# Shaping a nanobody against thioredoxin

The target was a thioredoxin from Actinomycetes, one of a family of small proteins that reduce disulfide bonds. The site combined a largely hydrophobic helical patch with a more polar stretch of loop and strand.

Target sequence: MTHGNAVTTVTDATFANEVLRSELPVLVDFTSDHCGPCRMITPVLAEVAAQNPQLKVVTLDVDANPQVSAAYGVLAMPTLMVFRDGEQAKRLVGARSKRRLLDELADVI

Starting nanobody (VHH): QLQLVESGGGLVQAGGSMRLSCAASRNIFSYIMGWHRQAPGKQRELVAKILLDMTVYADSVKGRFTISRDNTKNTVYLQMNSLKVEDTAVYYCAAVNAPTGEKYWGQGTQVTVSS

Predicted complex (target, then binder):
Amino acid sequence: MTHGNAVTTVTDATFANEVLRSELPVLVDFTSDHCGPCRMITPVLAEVAAQNPQLKVVTLDVDANPQVSAAYGVLAMPTLMVFRDGEQAKRLVGARSKRRLLDELADVI
Amino acid sequence: QLQLVESGGGLVQAGGSMRLSCAASRNIFSYIMGWHRQAPGKQRELVAKILLDMTVYADSVKGRFTISRDNTKNTVYLQMNSLKVEDTAVYYCAAVNAPTGEKYWGQGTQVTVSS
Repeated sequence: MTHGNAVTTVTDATFANEVLRSELPVLVDFTSDHCGPCRMITPVLAEVAAQNPQLKVVTLDVDANPQVSAAYGVLAMPTLMVFRDGEQAKRLVGARSKRRLLDELADVI
Repeated sequence: QLQLVESGGGLVQAGGSMRLSCAASRNIFSYIMGWHRQAPGKQRELVAKILLDMTVYADSVKGRFTISRDNTKNTVYLQMNSLKVEDTAVYYCAAVNAPTGEKYWGQGTQVTVSS
């Protein structure tokens, strides 16, 4: 592991610095403690972070951090977004299998 | 369809200040609003952008330029201080729909900084 390869938490206050100003592409998991399907992707995201040092993986709890999720129109959890140079490059809405999720992230991992 | 109209450009001496304005045709809450610039023969580059109160600046303008927004007027501003000849460019207002990624551009306004 050559770069902080754990999934980290961001908030409304830290989103700009951690996501919009990031030099690396960032995978953002918009998540909630009240979301059963969100728990199913958590270990997949941990694996992605561990195996892909050129991709920053973060989570944002939409219940505690409503401003960013409102601005991006996040209505369903989980929602995954890939940011590159501070711009949304990919948006994946809803639960999906590990295989499908990895396939859909293939162009950034 | 979102329309963006820039104003405020012109000629200014080096060391001077100028404020650009960009009026949007509708509410800009869910838009990443920004300014880009393009000098002759160069690619368009980001100058500054704002979403909510979150701002991002190009390194070349940090400390000299300030982006801000007025929600009551659906308007975004670029305050440019300590202008340099290398700041000479056409400045474009940009909006990105945060949910969809769809981009909109204004027509551009010329800023010319003379020594």

All structures and binding outcomes here were computed predictions, and none was measured in the lab. Residues are numbered sequentially along each chain, not by an antibody scheme.

At the start, the binder's CDR1 loop touched target A70 and Y72. CDR2 covered the helical patch, including target F15, A16, L20 and V68, while CDR3 reached from target Y72 to strand residues E87, Q88 and R91. A script chose the edits, building each variant on the best design so far, called the current lead.

## The rim and the helical patch

The first variant combined I32W, T55E and K103N. Binder I32 had rested against target Y72, the T55 backbone had hydrogen-bonded to target R21, and K103 had formed a salt bridge with target E87. The result was a large predicted loss, with no reliable placement of the binder. Crowding by tryptophan or removal of the charge pair could have been responsible, but the effects were inseparable.

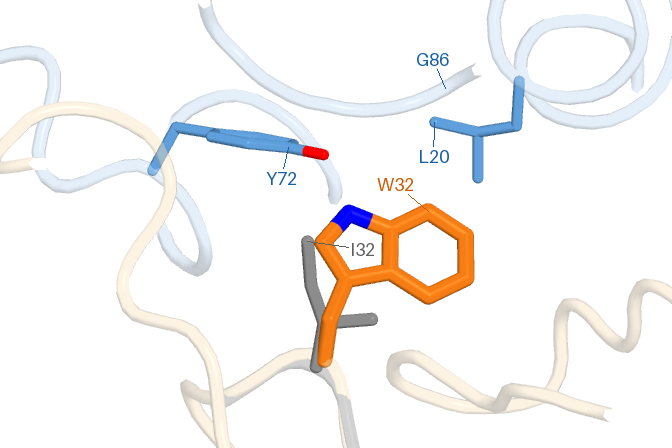
I32W, overlaid on the earlier pose, with the old side chain gray, the new one orange, and target L20, Y72 and G86 blue. Here and below, any dashes link polar atoms that lie close in one sampled model; the description keeps to bonds found in a majority of the models.

Next came K49R, L52I and T55V. In the binder, K49 had hydrogen-bonded to the backbone of target D85 and G86, L52 had lain against target Q67 and A71, and T55 had bonded to target R21. This also brought a large predicted loss and no dependable pose. Arginine keeps lysine's charge, but its broader tip may have suited that backbone less well.

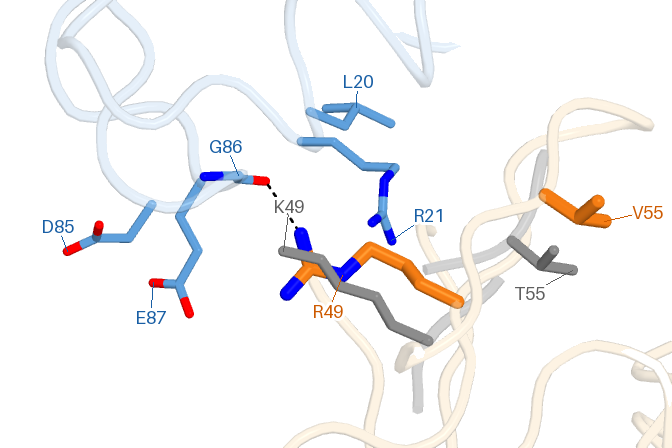
K49R and T55V near target L20, R21, D85, G86 and E87.

L52I was then tried alone, reshaping the leucine beside target Q67 and A71. Predicted binding was essentially unchanged, so the starting design remained the current lead. Isoleucine kept the same partners, suggesting that either branching pattern fitted. Elsewhere, binder P99 gained a backbone hydrogen bond to target Q88, while binder K49 lost its bond to target G86.

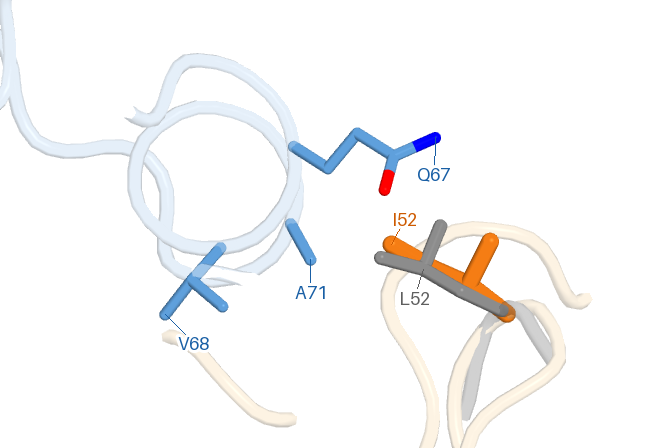
L52I beside target Q67, V68 and A71.

Another variant introduced rings through L52H, M54F and A98Y. Binder L52 had touched target Q67 and A71, and M54 had nestled among target F15, A16, L20 and V68. Binder A98 had met target Y72, with its backbone bonded to target Q88. A large predicted loss followed. No trustworthy complex emerged, perhaps because the rings needed more room than the surface offered.

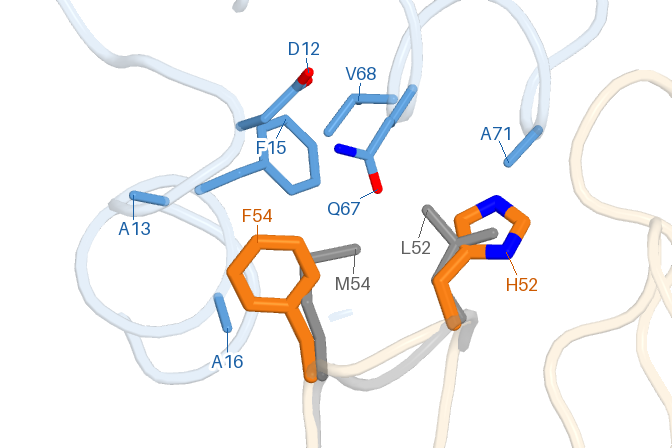
M54F and L52H, overlaid on the earlier pose, with target F15, A16, Q67, V68 and A71.

K49Q, V56D and A98I changed the binder's link to target D85 and G86, its valine against target L20 and R21, and its alanine against target Y72. The predicted loss was again large, and the binder's position uncertain. Aspartate might pair with an arginine, but placing a charge beside target L20 could be costly, as could either accompanying edit.

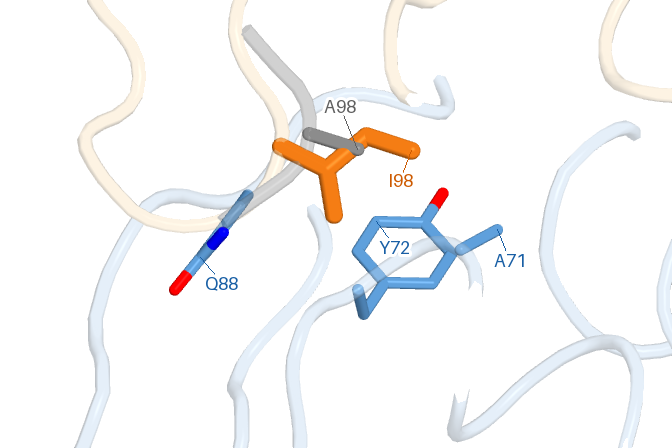
A98I, overlaid on the earlier pose, near target A71, Y72 and Q88.

## Around target A71 and Y72

The single edit L51Y replaced a CDR2 leucine seated on target A71 and Y72. It produced a large predicted loss. No reliable pose remained to inspect, but tyrosine's longer, rigid, polar-tipped side chain plausibly failed to fit the space that leucine had filled.

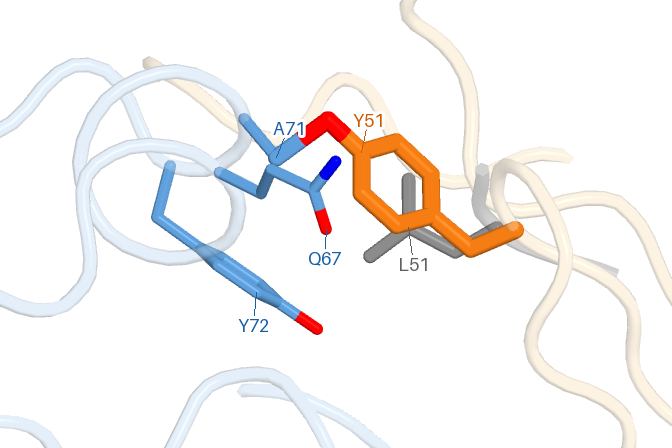
L51Y with target Q67, A71 and Y72.

I32V shortened the binder's side chain at target Y72, while L52Y and M54F put aromatics where it had met target Q67 and A71 and the patch around target F15. Together they gave a large predicted loss, leaving the contacts unresolved. Extra bulk in CDR2 and thinner packing in CDR1 were both possible causes.

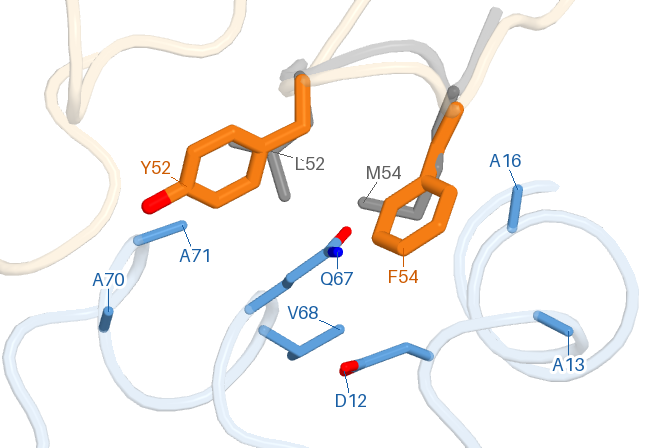
M54F and L52Y near target D12, A16, Q67, V68 and A71.

Within CDR2, L51I, L52F and T55A altered the leucines flanking target A71 and the threonine whose backbone bonded to target R21. The variant suffered a large predicted loss and could not be placed with confidence. Both leucine replacements were hydrophobic, which hinted that shape mattered too, although T55A may have contributed.

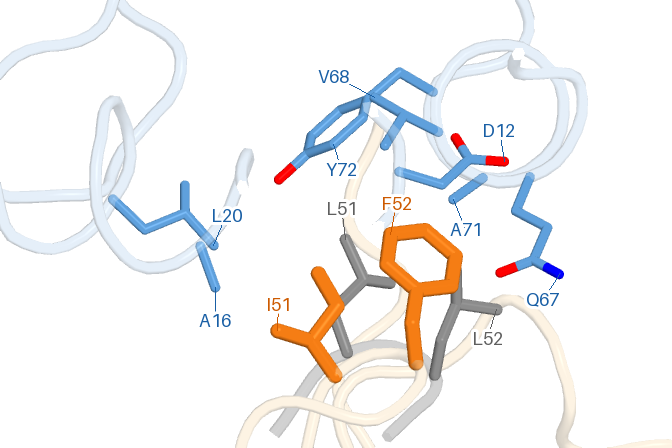
L52F and L51I with target L20, Q67, V68, A71 and Y72.

F29V, I32F and P99Y came as a set. Binder F29 had leaned on target A70, and I32 on target Y72. Binder P99 had covered target Y72 and G73 while its backbone hydrogen-bonded to target R91. The outcome was a large predicted loss without a credible pose. New rings may have crowded target Y72, while valine may have fallen short of target A70.

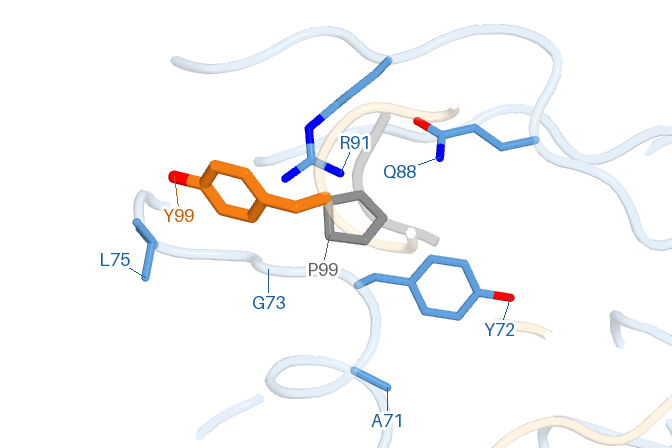
P99Y, overlaid on the earlier pose, near target Y72, G73, Q88 and R91.

The next variant carried F29I, S30I and M54L. Binder F29 had contacted target A70, S30 had only grazed target A70 and A71, and M54 had reached the patch around target F15 and L20. Here too the predicted loss was large and the docking unclear. Branched side chains may have been poor substitutes for a flat ring, a small hydroxyl and a flexible chain.

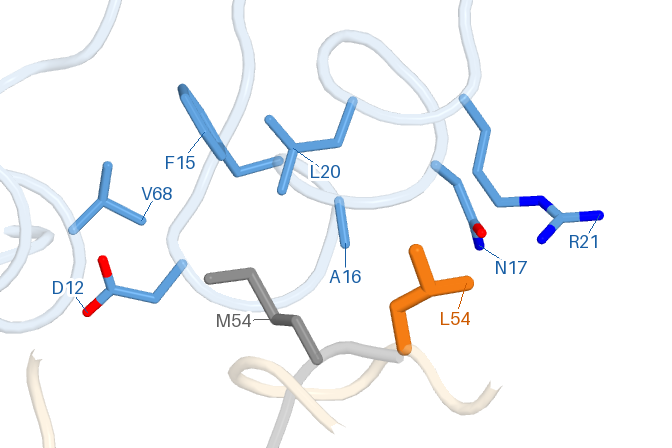
M54L among target F15, A16, L20, R21 and V68.

## The strand edge and the neighboring helix

K49L, L52S and P99N replaced the binder's lysine at target D85 and G86, its leucine at target Q67 and A71, and its proline at target Y72 and G73. A large predicted loss resulted, with no settled binding geometry. Leucine cannot make lysine's side-chain hydrogen bonds, and the other edits removed hydrophobic surface, so several costs may have accumulated.

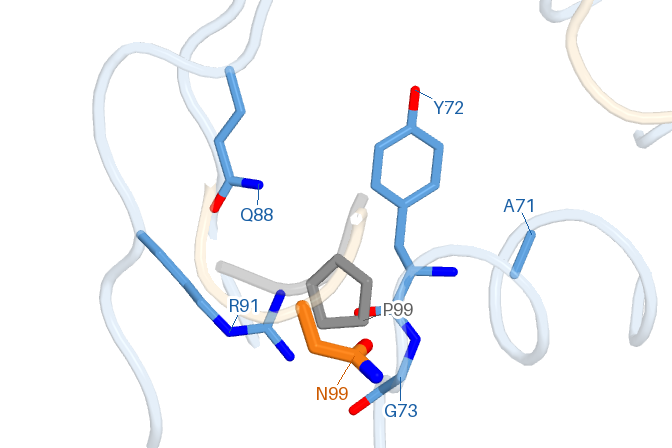
P99N, overlaid on the earlier pose, with target Y72, G73, Q88 and R91.

G101N added a side chain to a CDR3 glycine that had merely brushed target Q88. It delivered a predicted gain, and this variant became the current lead. The asparagine lay against target Q88 and hydrogen-bonded to its backbone. A small amide probably suited this spot because it could reach the strand's polar groups without displacing existing contacts.

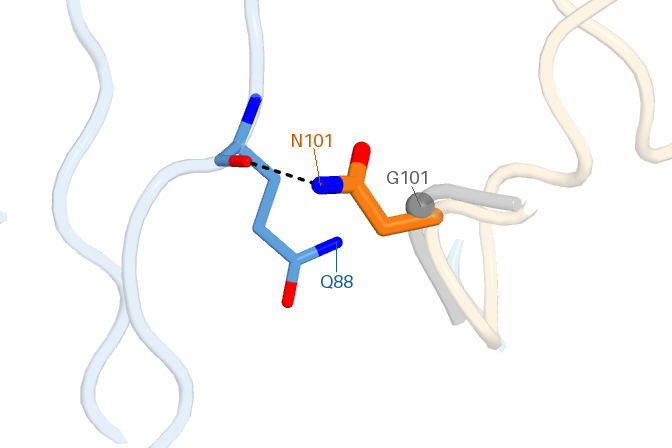
G101N beside target Q88.

With N101 in place, P99L exchanged the proline that sat on target Y72 and G73 and bonded to target R91. That alone caused a large predicted loss, and the pose became unreliable. Leucine is hydrophobic too, so proline's compact ring, or its restraint on the CDR3 backbone, was probably what mattered.

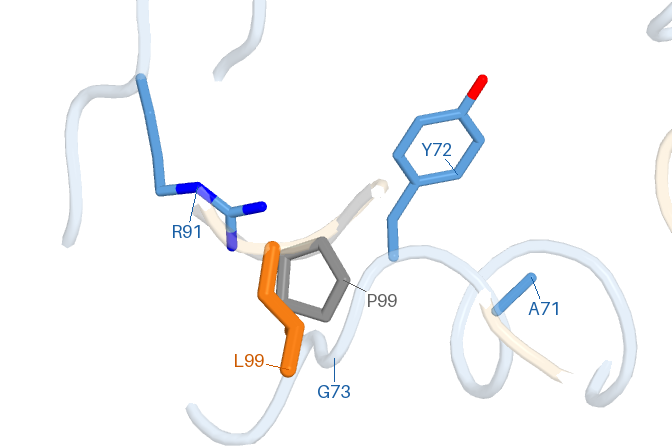
P99L near target A71, Y72, G73 and R91.

S30W, L51W and A98W placed tryptophans where binder S30 had skimmed target A70 and A71, L51 had pressed on target A71 and Y72, and A98 had met target Y72 and Q88. The predicted loss was large, with no convincing arrangement of the complex. So much bulk around one short stretch likely kept the surfaces from closing.

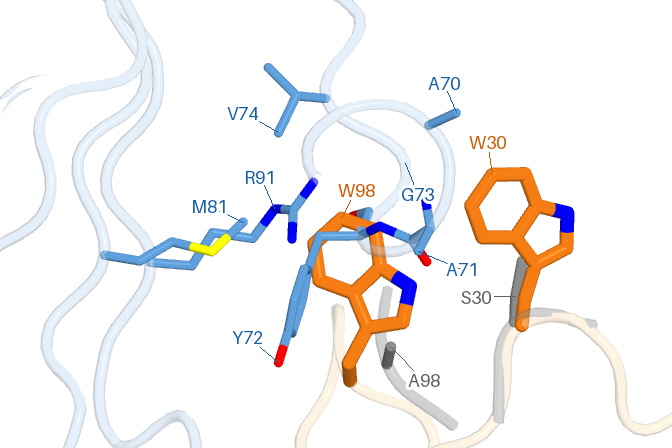
A98W and S30W, overlaid on the earlier pose, with target A70, A71, Y72, G73 and R91.

I28T, L52I and N97Y spanned all three loops. Binder I28 and N97 had lacked persistent target contacts, while L52 had rested on target Q67 and A71. This combination earned a predicted gain, and all three edits joined G101N in the current lead.

Binder I52 kept the same partners, T28 and Y97 still made no lasting contact, and L51 stopped touching target A71. These contacts did not explain the gain. L52I had been neutral in the starting design, so an indirect effect on loop shape was possible, but no single edit could take the credit.

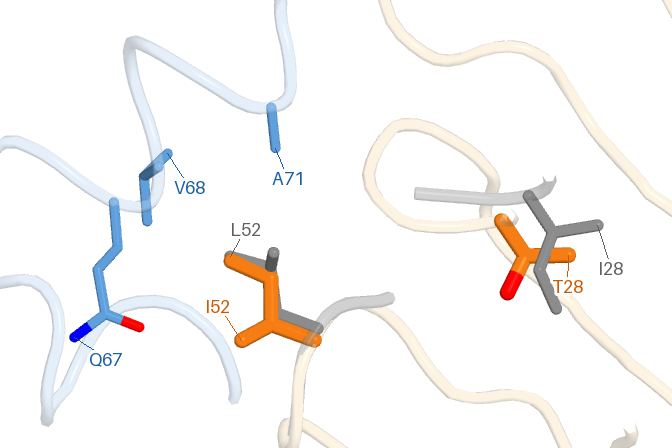
L52I and I28T, with target Q67, V68 and A71.

## CDR1, CDR2 and the target helices

In the current lead, binder S30 now touched target A71 and hydrogen-bonded to its backbone. S30T, K49N and K103L edited that serine, the lysine bonded to target D85, and the lysine paired with target E87. The variant showed a large predicted loss and lacked a secure pose. Threonine retained a hydroxyl, but its added methyl or the removal of both long, charged side chains could have hurt.

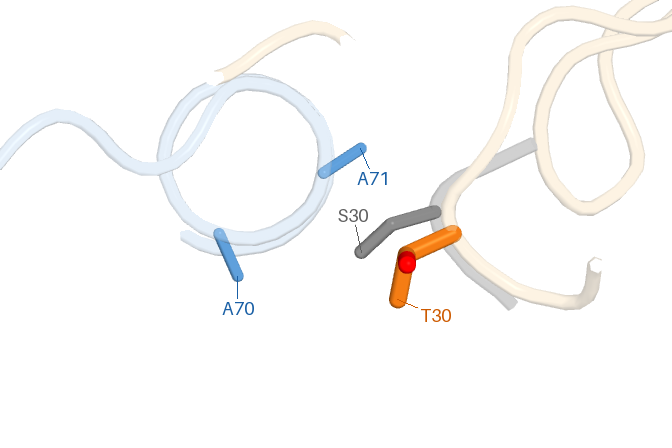
S30T beside target A70 and A71.

F29M replaced the CDR1 ring that by now lay across target A70 and A71. The edit led to a large predicted loss. Methionine made no consistent target contact, and neighboring binder S30 lost both its packing and its hydrogen bond at target A71. The ring may have covered the small alanines while holding that serine in position.

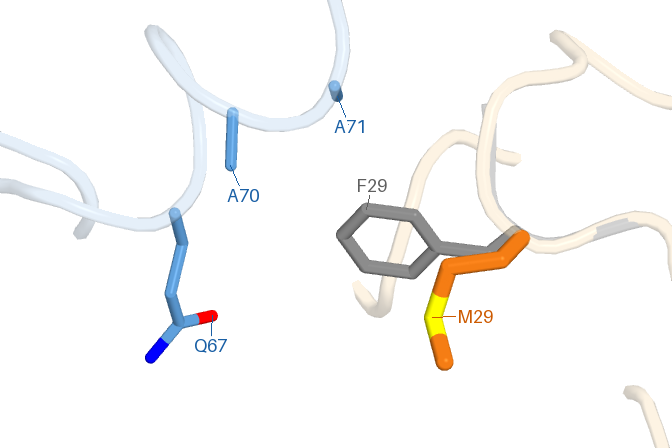
F29M near target Q67, A70 and A71.

F29N put a small amide in place of the same ring on target A70 and A71. Another large predicted loss followed. Asparagine likewise failed to stay on the target, and the same binder S30 contacts disappeared. Because a polar and a nonpolar replacement behaved alike, phenylalanine's broad, rigid shape seemed important.

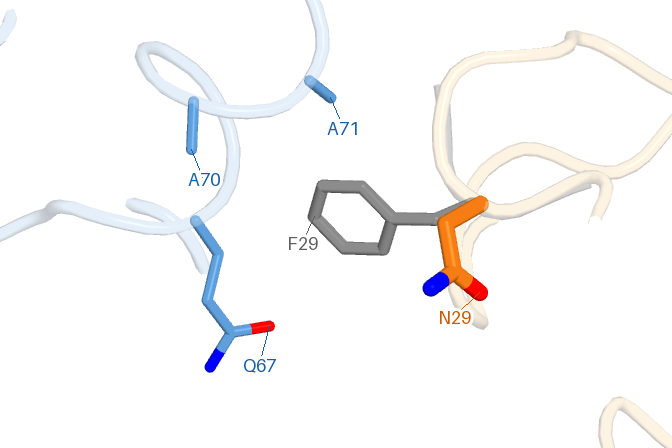
F29N with target Q67, A70 and A71.

M54F, this time alone, changed the methionine lodged among target F15, A16, L20 and V68. It registered a large predicted loss. Phenylalanine kept target A16 and V68 but exchanged target F15 and L20 for D12. The rigid ring apparently could not follow methionine's path into the hydrophobic patch and settled toward an acidic neighbor instead.

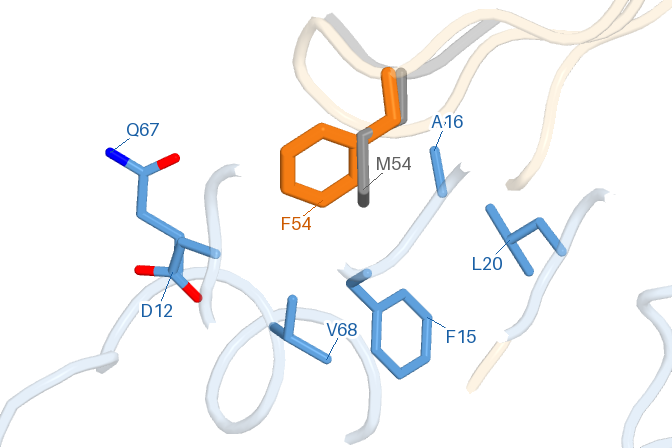
M54F among target D12, F15, A16, L20 and V68.

## The interface as a whole

The best design carried I28T, L52I, N97Y and G101N. It represented a large predicted gain over the start, with moderate confidence in the modelled interface.

Final sequence: QLQLVESGGGLVQAGGSMRLSCAASRNTFSYIMGWHRQAPGKQRELVAKILIDMTVYADSVKGRFTISRDNTKNTVYLQMNSLKVEDTAVYYCAAVYAPTNEKYWGQGTQVTVSS

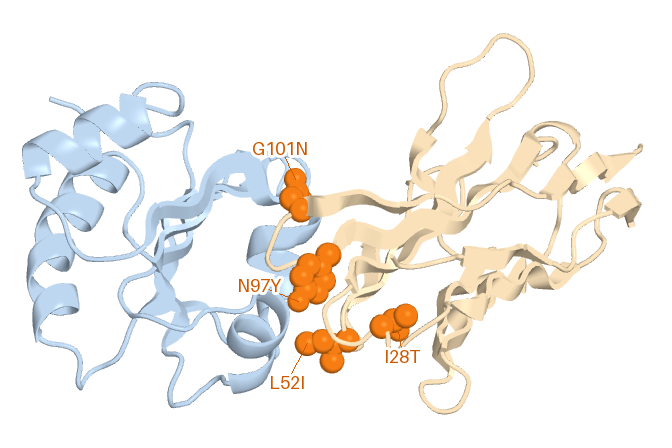
The final complex, with the target pale blue, the binder pale orange, and side chains that differ from the start as orange spheres.

On the target's helical surface, the predictions favored closely fitted hydrophobic shapes. Single edits supported keeping binder F29 as a ring over target A70 and A71, L51 as an aliphatic contact with target Y72, M54 as a flexible chain reaching target F15 and L20, and P99 as a compact ring at target Y72 and G73. Binder position 52 accepted leucine or isoleucine.

Along the loop and strand, they favored polar partners, most clearly an asparagine at binder position 101 bonding to the backbone of target Q88. The best design also kept K49 at target D85, K103 opposite target E87, V56 against target L20, a T55 backbone bond to target R21, and small side chains at positions 30 and 98. Those binder positions were only edited in combinations, so their individual requirements remained less certain.

The predictions argued against adding aromatic bulk at binder positions 51 and 54, or giving up the rings at 29 and 99. Every variant that changed several established contacts at once suffered a large predicted loss. What they favored was preserving the fitted hydrophobic center and adding a modest polar contact at its edge.